A minibinder against methylated-DNA--protein-cysteine methyltransferase

The target was a methylated-DNA--protein-cysteine methyltransferase from Actinomycetes, possibly one domain of it: MEPPVIRFTVDTPLPSGRMRVAATAHGVIWAAFHENDTEQMPEGLDLADPAAVDADRRARAVTQRLAAYFAGQWRKPSFELPIDWSLTSNLQRKVLHYLDATVPFGATITYGALAERCAGFDPEMARSGQAARLVGTIMATTPIAILIPAHRVVAADGLGGFGSGPDALPTKRWLLTLEGCIPPTLDWDGPEV

The starting binder was a 63-residue miniprotein: SRNMTPDARAKLAEYHSVLAQIFRVGNENDGDLRGNPEASRLMKRPAELIDQLKAETGLKPYQ

All structures and outcomes here were computed, so each verdict rests on a prediction and none on an assay.

The first round tested G35A, which in terms of predicted binding was a large step backward from the starting design. Binder G35, in a loop, had made a backbone hydrogen bond to target D122, whereas the alanine variant could not be placed on the target with confidence. Alanine retains the backbone groups needed for that bond, so the contacts did not explain the loss.

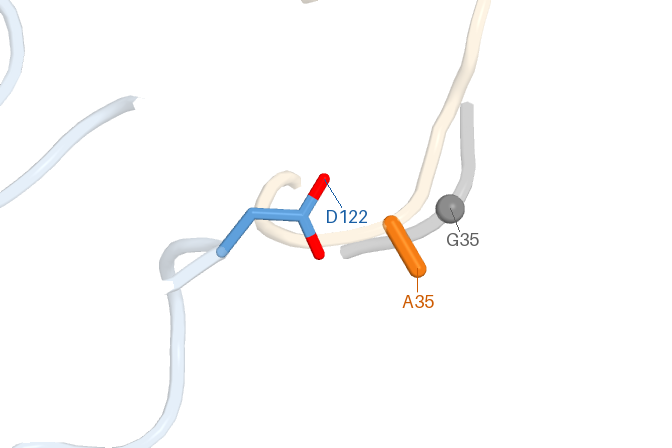
G35A near target D122, with the variant laid onto the earlier design's pose; in the close-ups, old side chains are gray, new ones orange and target residues blue. Dashes in these pictures mark polar contacts in a single prediction; the text goes by what most predictions agree on, which may be fewer bonds.

The starting sequence remained the working design, and the next substitution, S40R, was predicted to fall far below it. S40, in the binder's second helix, had only grazed target D122 and M125. Arginine might in principle pair with the aspartate, but no reliable complex emerged, perhaps because the site had too little room for so long a side chain.

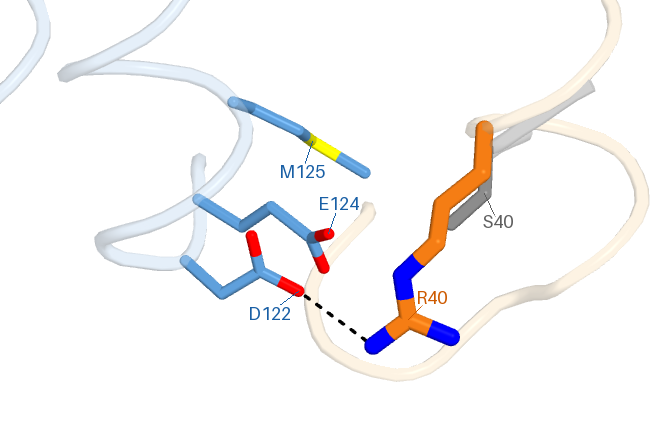
S40R with target D122, E124 and M125.

One residue earlier, the A39R variant was expected to associate with the target much less readily than the working design. A39 had lain in light contact with target M125, and with arginine the binding mode became uncertain. A bulky, charged group was probably a poor neighbor for this nonpolar side chain.

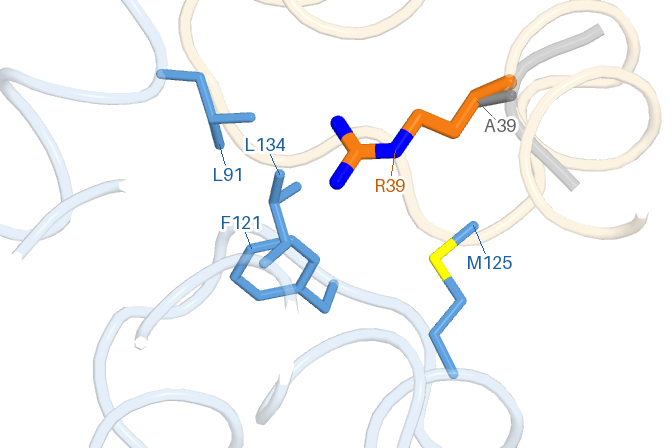
A39R laid onto the earlier design's pose, with target L91, F121, M125 and L134.

S17D, in the binder's first helix, appeared neutral for predicted binding and was not kept. Neither serine nor aspartate made a lasting contact with the target, which suggested that the added charge had nothing there to attract or repel.

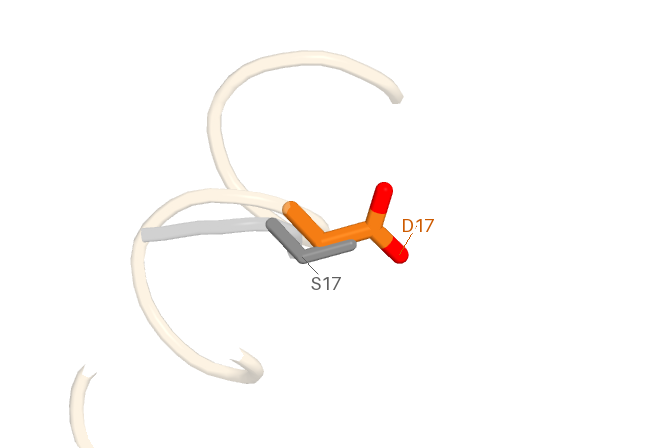
S17D, with no target residue close enough to be drawn.

I50W was a severe setback for modelled binding. I50, in the second helix, had no consistent target contact at this stage, yet tryptophan left the complex without a dependable arrangement. No lost contact accounted for this, although the large ring may have disturbed the binder's own packing.

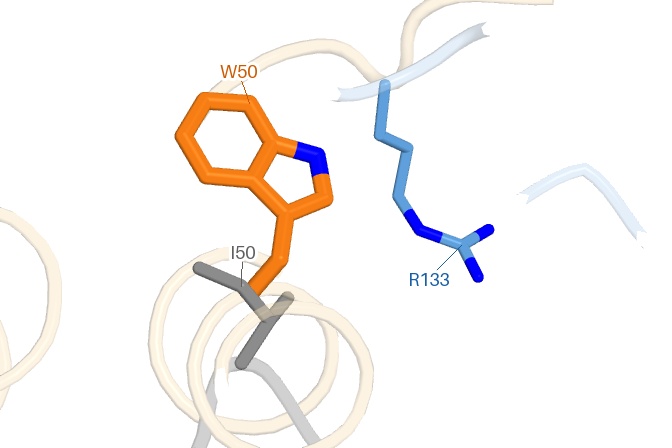
I50W with target R133.

The calculation placed L33F far below the working design. From the binder's loop, L33 had nestled against target L91, F121 and M125 while forming a backbone-to-backbone hydrogen bond with G120. The phenylalanine variant found no convincing fit. Both residues are hydrophobic, so the likely difficulty was shape, with a flat, rigid ring unable to occupy the space that suited a branched leucine.

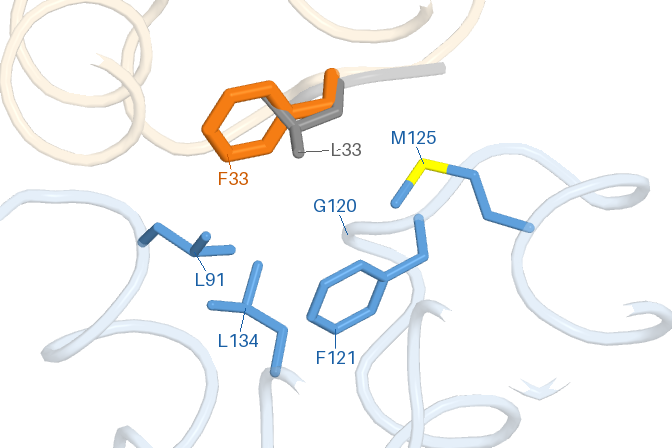
L33F with target L91, G120, F121, M125 and L134.

In the same loop, G31S gave a variant predicted to engage the target far less readily. G31 had brushed target N90, L91, K94 and G120, and with serine no position on the target was well supported. Glycine permits close approaches and backbone angles that other residues resist, and the loop may have relied on either property.

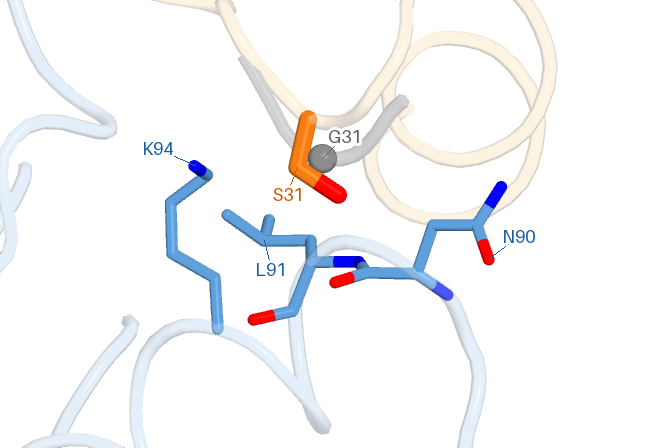
G31S laid onto the earlier design's pose, with target N90, L91 and K94.

G35D seemed to help binding in the model, and it entered the working design. The aspartate preserved the backbone hydrogen bond to target D122, but it also brought a negative charge close to that acidic residue, which would ordinarily be unfavorable. The contacts therefore did not explain the gain. Aspartate may have favored a useful loop conformation that alanine did not; in any case, the position did not require glycine.

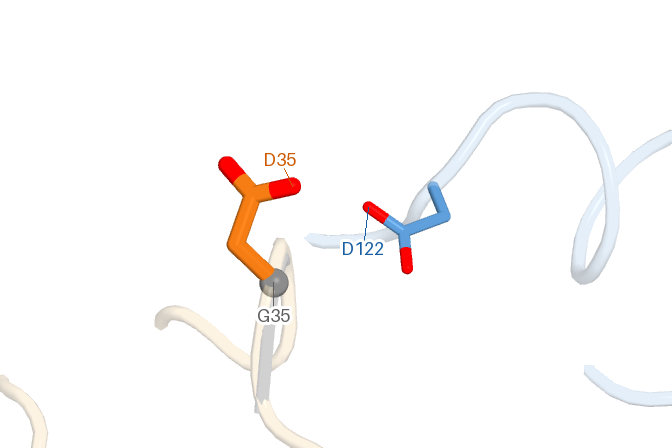
G35D with target D122.

For predicted binding, R34S was neither a gain nor a loss relative to the new working design. R34 had hydrogen-bonded to the backbone of target A119 and rested against A119, G120, F121 and D122. Serine gave up these contacts and made a backbone-to-backbone hydrogen bond with G120. Elsewhere, binder D32 settled against G120, and binder M43 lost touch with target A131. The changes apparently balanced, and arginine was retained.

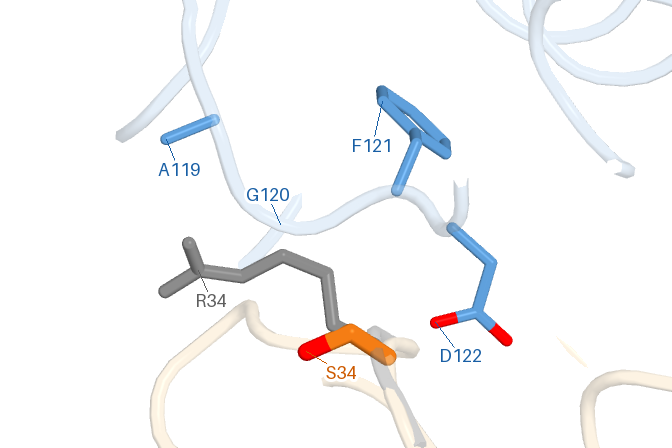
R34S with target A119, G120, F121 and D122.

L33F was then tried with D35 in place, and the prediction put it far beneath the working design. Leucine had been packing against target L91 and F121, with its backbone bonded to G120, while phenylalanine again yielded no trustworthy complex. The same result in two backgrounds strengthened the inference that this site selected for size and shape.

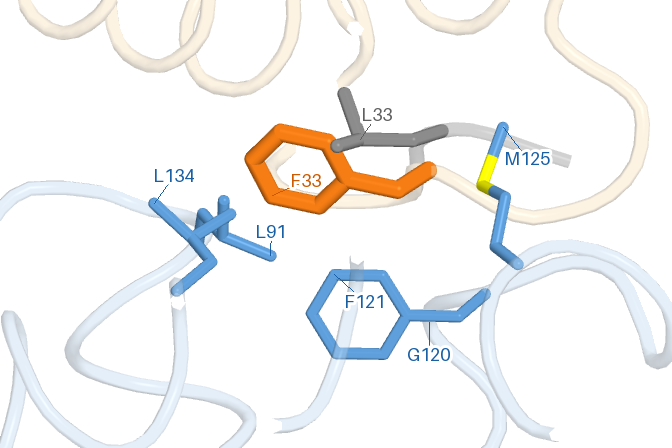
L33F laid onto the earlier design's pose, with target L91, G120, F121, M125 and L134.

The G31A variant was computed to associate much less readily than the working design. Glycine's light contacts with target N90, L91, K94 and G120 gave way to an unresolved binding mode. Since a methyl group fared as poorly as serine's polar side chain, the problem was probably the presence of a side chain at all.

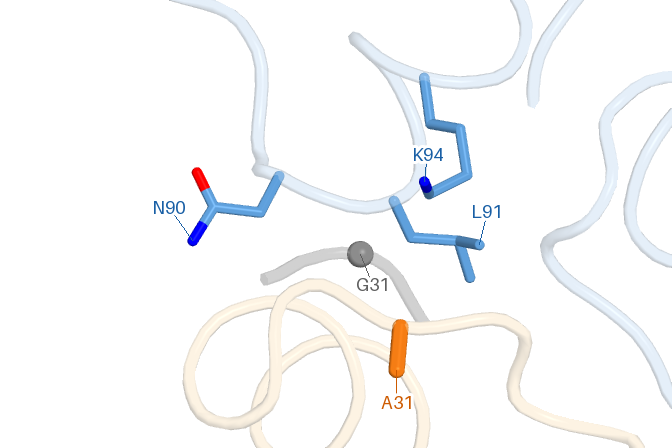
G31A laid onto the earlier design's pose, with target N90, L91 and K94.

M43Y appeared to hurt predicted binding badly. M43, in the second helix, had packed against target F121, M125, Q130, A131 and L134, a largely nonpolar patch. With tyrosine, the binder could not be docked reliably. Methionine can bend to follow an irregular surface, which a rigid ring tipped with a hydroxyl presumably could not do.

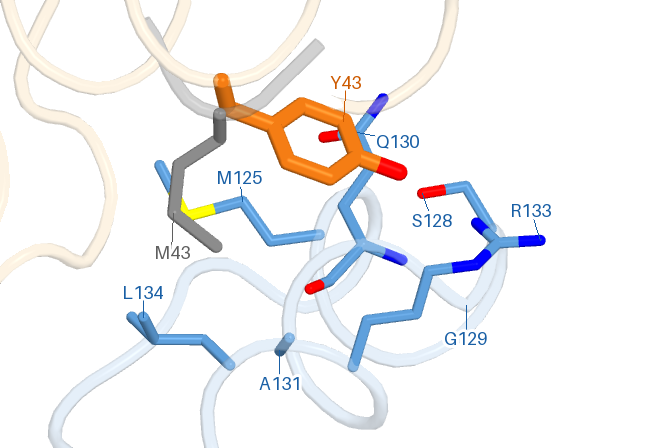
M43Y with target M125, S128, G129, Q130, A131, R133 and L134.

In terms of expected binding, N27D was an improvement, and it joined G35D in the working design. Asparagine and aspartate in this first-helix position made the same contacts: packing against target S89, one hydrogen bond from the binder's backbone to N90, and another to the backbone of N90. A carboxylate can accept a stronger hydrogen bond from a backbone NH than a neutral amide can. That was a plausible source of the gain, though the unchanged contacts could not establish it.

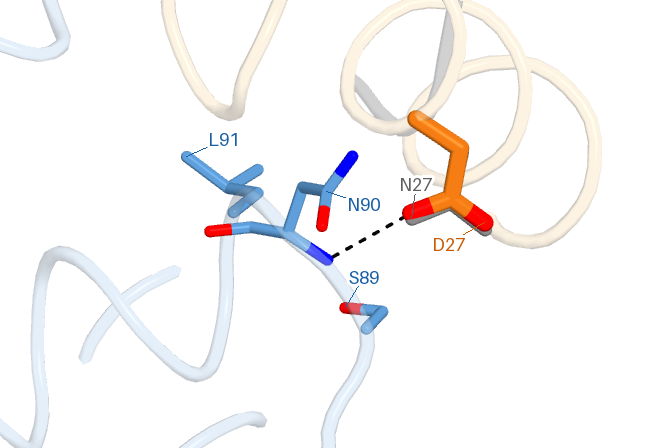
N27D with target S89, N90 and L91.

Modelling ranked M43Q far below the updated working design. Methionine had still covered target F121, M125, Q130, A131 and L134, whereas glutamine produced no credible complex. Glutamine resembles methionine in length and flexibility but ends in a polar amide. Together with the tyrosine result, this suggested that the patch needed a side chain both pliable and nonpolar.

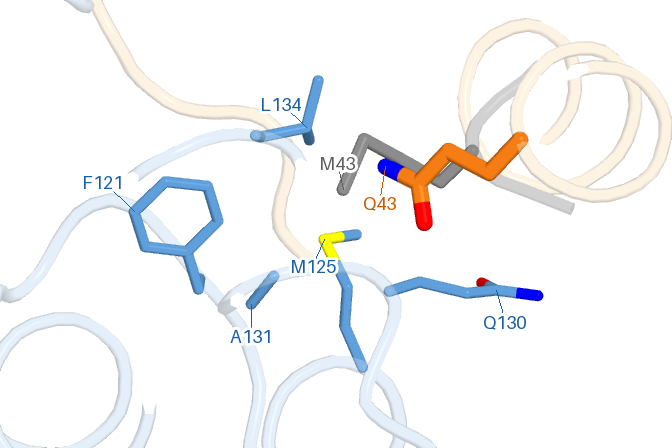
M43Q with target F121, M125, Q130, A131 and L134.

The S40T variant was predicted to associate about as readily as the working design and was set aside. Threonine, like serine, made only glancing contact with target D122 and M125. The site evidently had room for an extra methyl group, though apparently not for arginine.

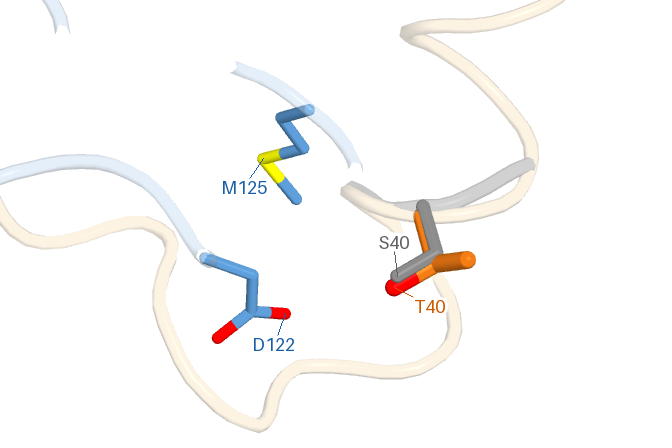
S40T with target D122 and M125.

Q63A, at the binder's C-terminus, seemed to leave computed binding unchanged, and glutamine stayed. Neither residue held a persistent contact with the target, so shortening the side chain probably removed nothing the interface used.

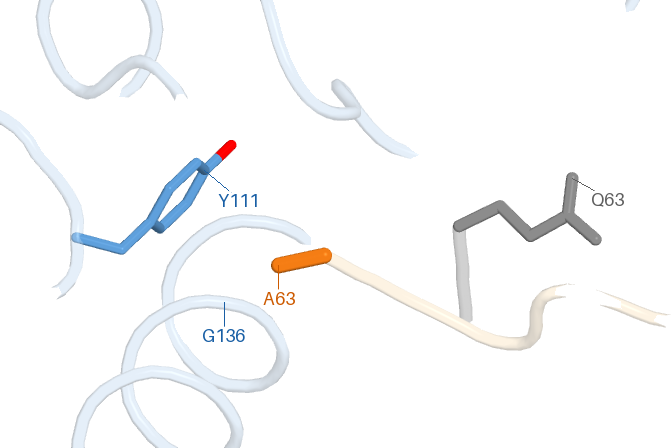
Q63A with target Y111 and G136, the old binder laid onto the new pose.

P46F was a large advance in predicted binding and was adopted. P46, in the second helix, had made no regular contact with the target, but phenylalanine packed against target R133, L134 and T137. The first helix also became more involved: binder Y15 hydrogen-bonded to T137, L19 packed against T137, and I22 met L134. In exchange, binder R34 lost its hydrogen bond and packing with target A119, and M43 lost contact with A131. The ring probably filled unused space along the target helix, and removing proline may also have made the binder's helix more regular. This one substitution could not separate those effects.

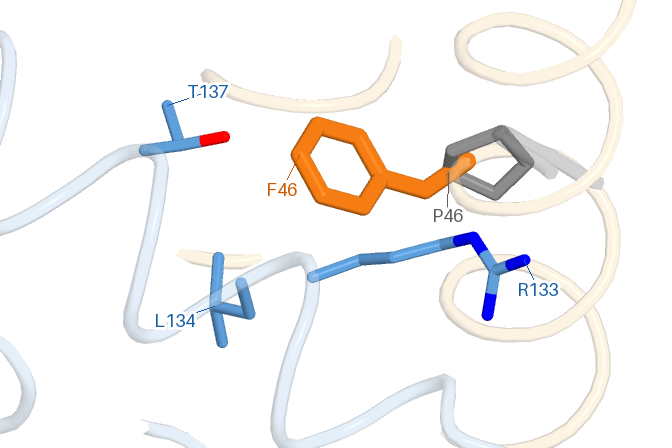
P46F with target R133, L134 and T137.

The best design overall carried N27D/G35D/P46F and was predicted to bind far better than the starting design, with a confidently modelled interface. Its sequence was: SRNMTPDARAKLAEYHSVLAQIFRVGDENDGDLRDNPEASRLMKRFAELIDQLKAETGLKPYQ

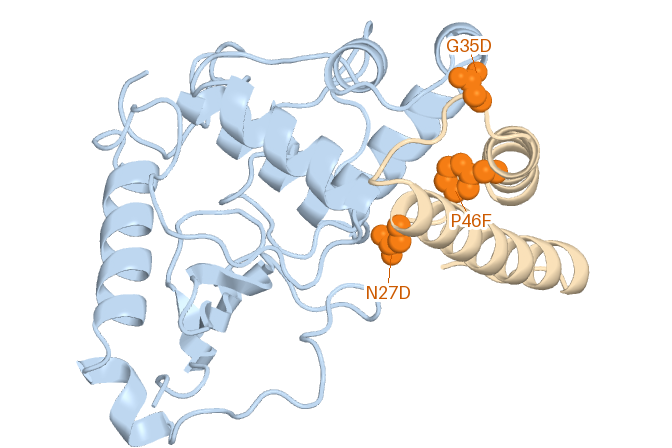
The whole final complex, with the target pale blue, the binder pale orange and the side chains that differ from the start as orange spheres.

The predictions favored a binder that covered the target's nonpolar surface with closely fitted side chains. Leucine at binder position 33 suited target L91, F121 and M125, flexible methionine at 43 suited F121, M125 and L134, and an aromatic ring at 46 suited R133, L134 and T137. Binder Y15, L19, I22, F23, A47, I50 and Y62 extended the contact surface, and D51 formed a salt bridge with target R133, although their contributions to the final interface were not tested individually.

Around this core, the predictions favored aspartate at binder positions 27 and 35, hydrogen-bonded to target N90 and D122 respectively, and glycine at 31, whose backbone bonded to target K94 in the final complex. Position 40 accepted serine or threonine, and positions 17, 34 and 63 tolerated the single substitutions tried. The changes to avoid, by these calculations, were a side chain at 31, phenylalanine at 33, alanine at 35, arginine at 39 or 40, a rigid or polar replacement at 43, and tryptophan at 50.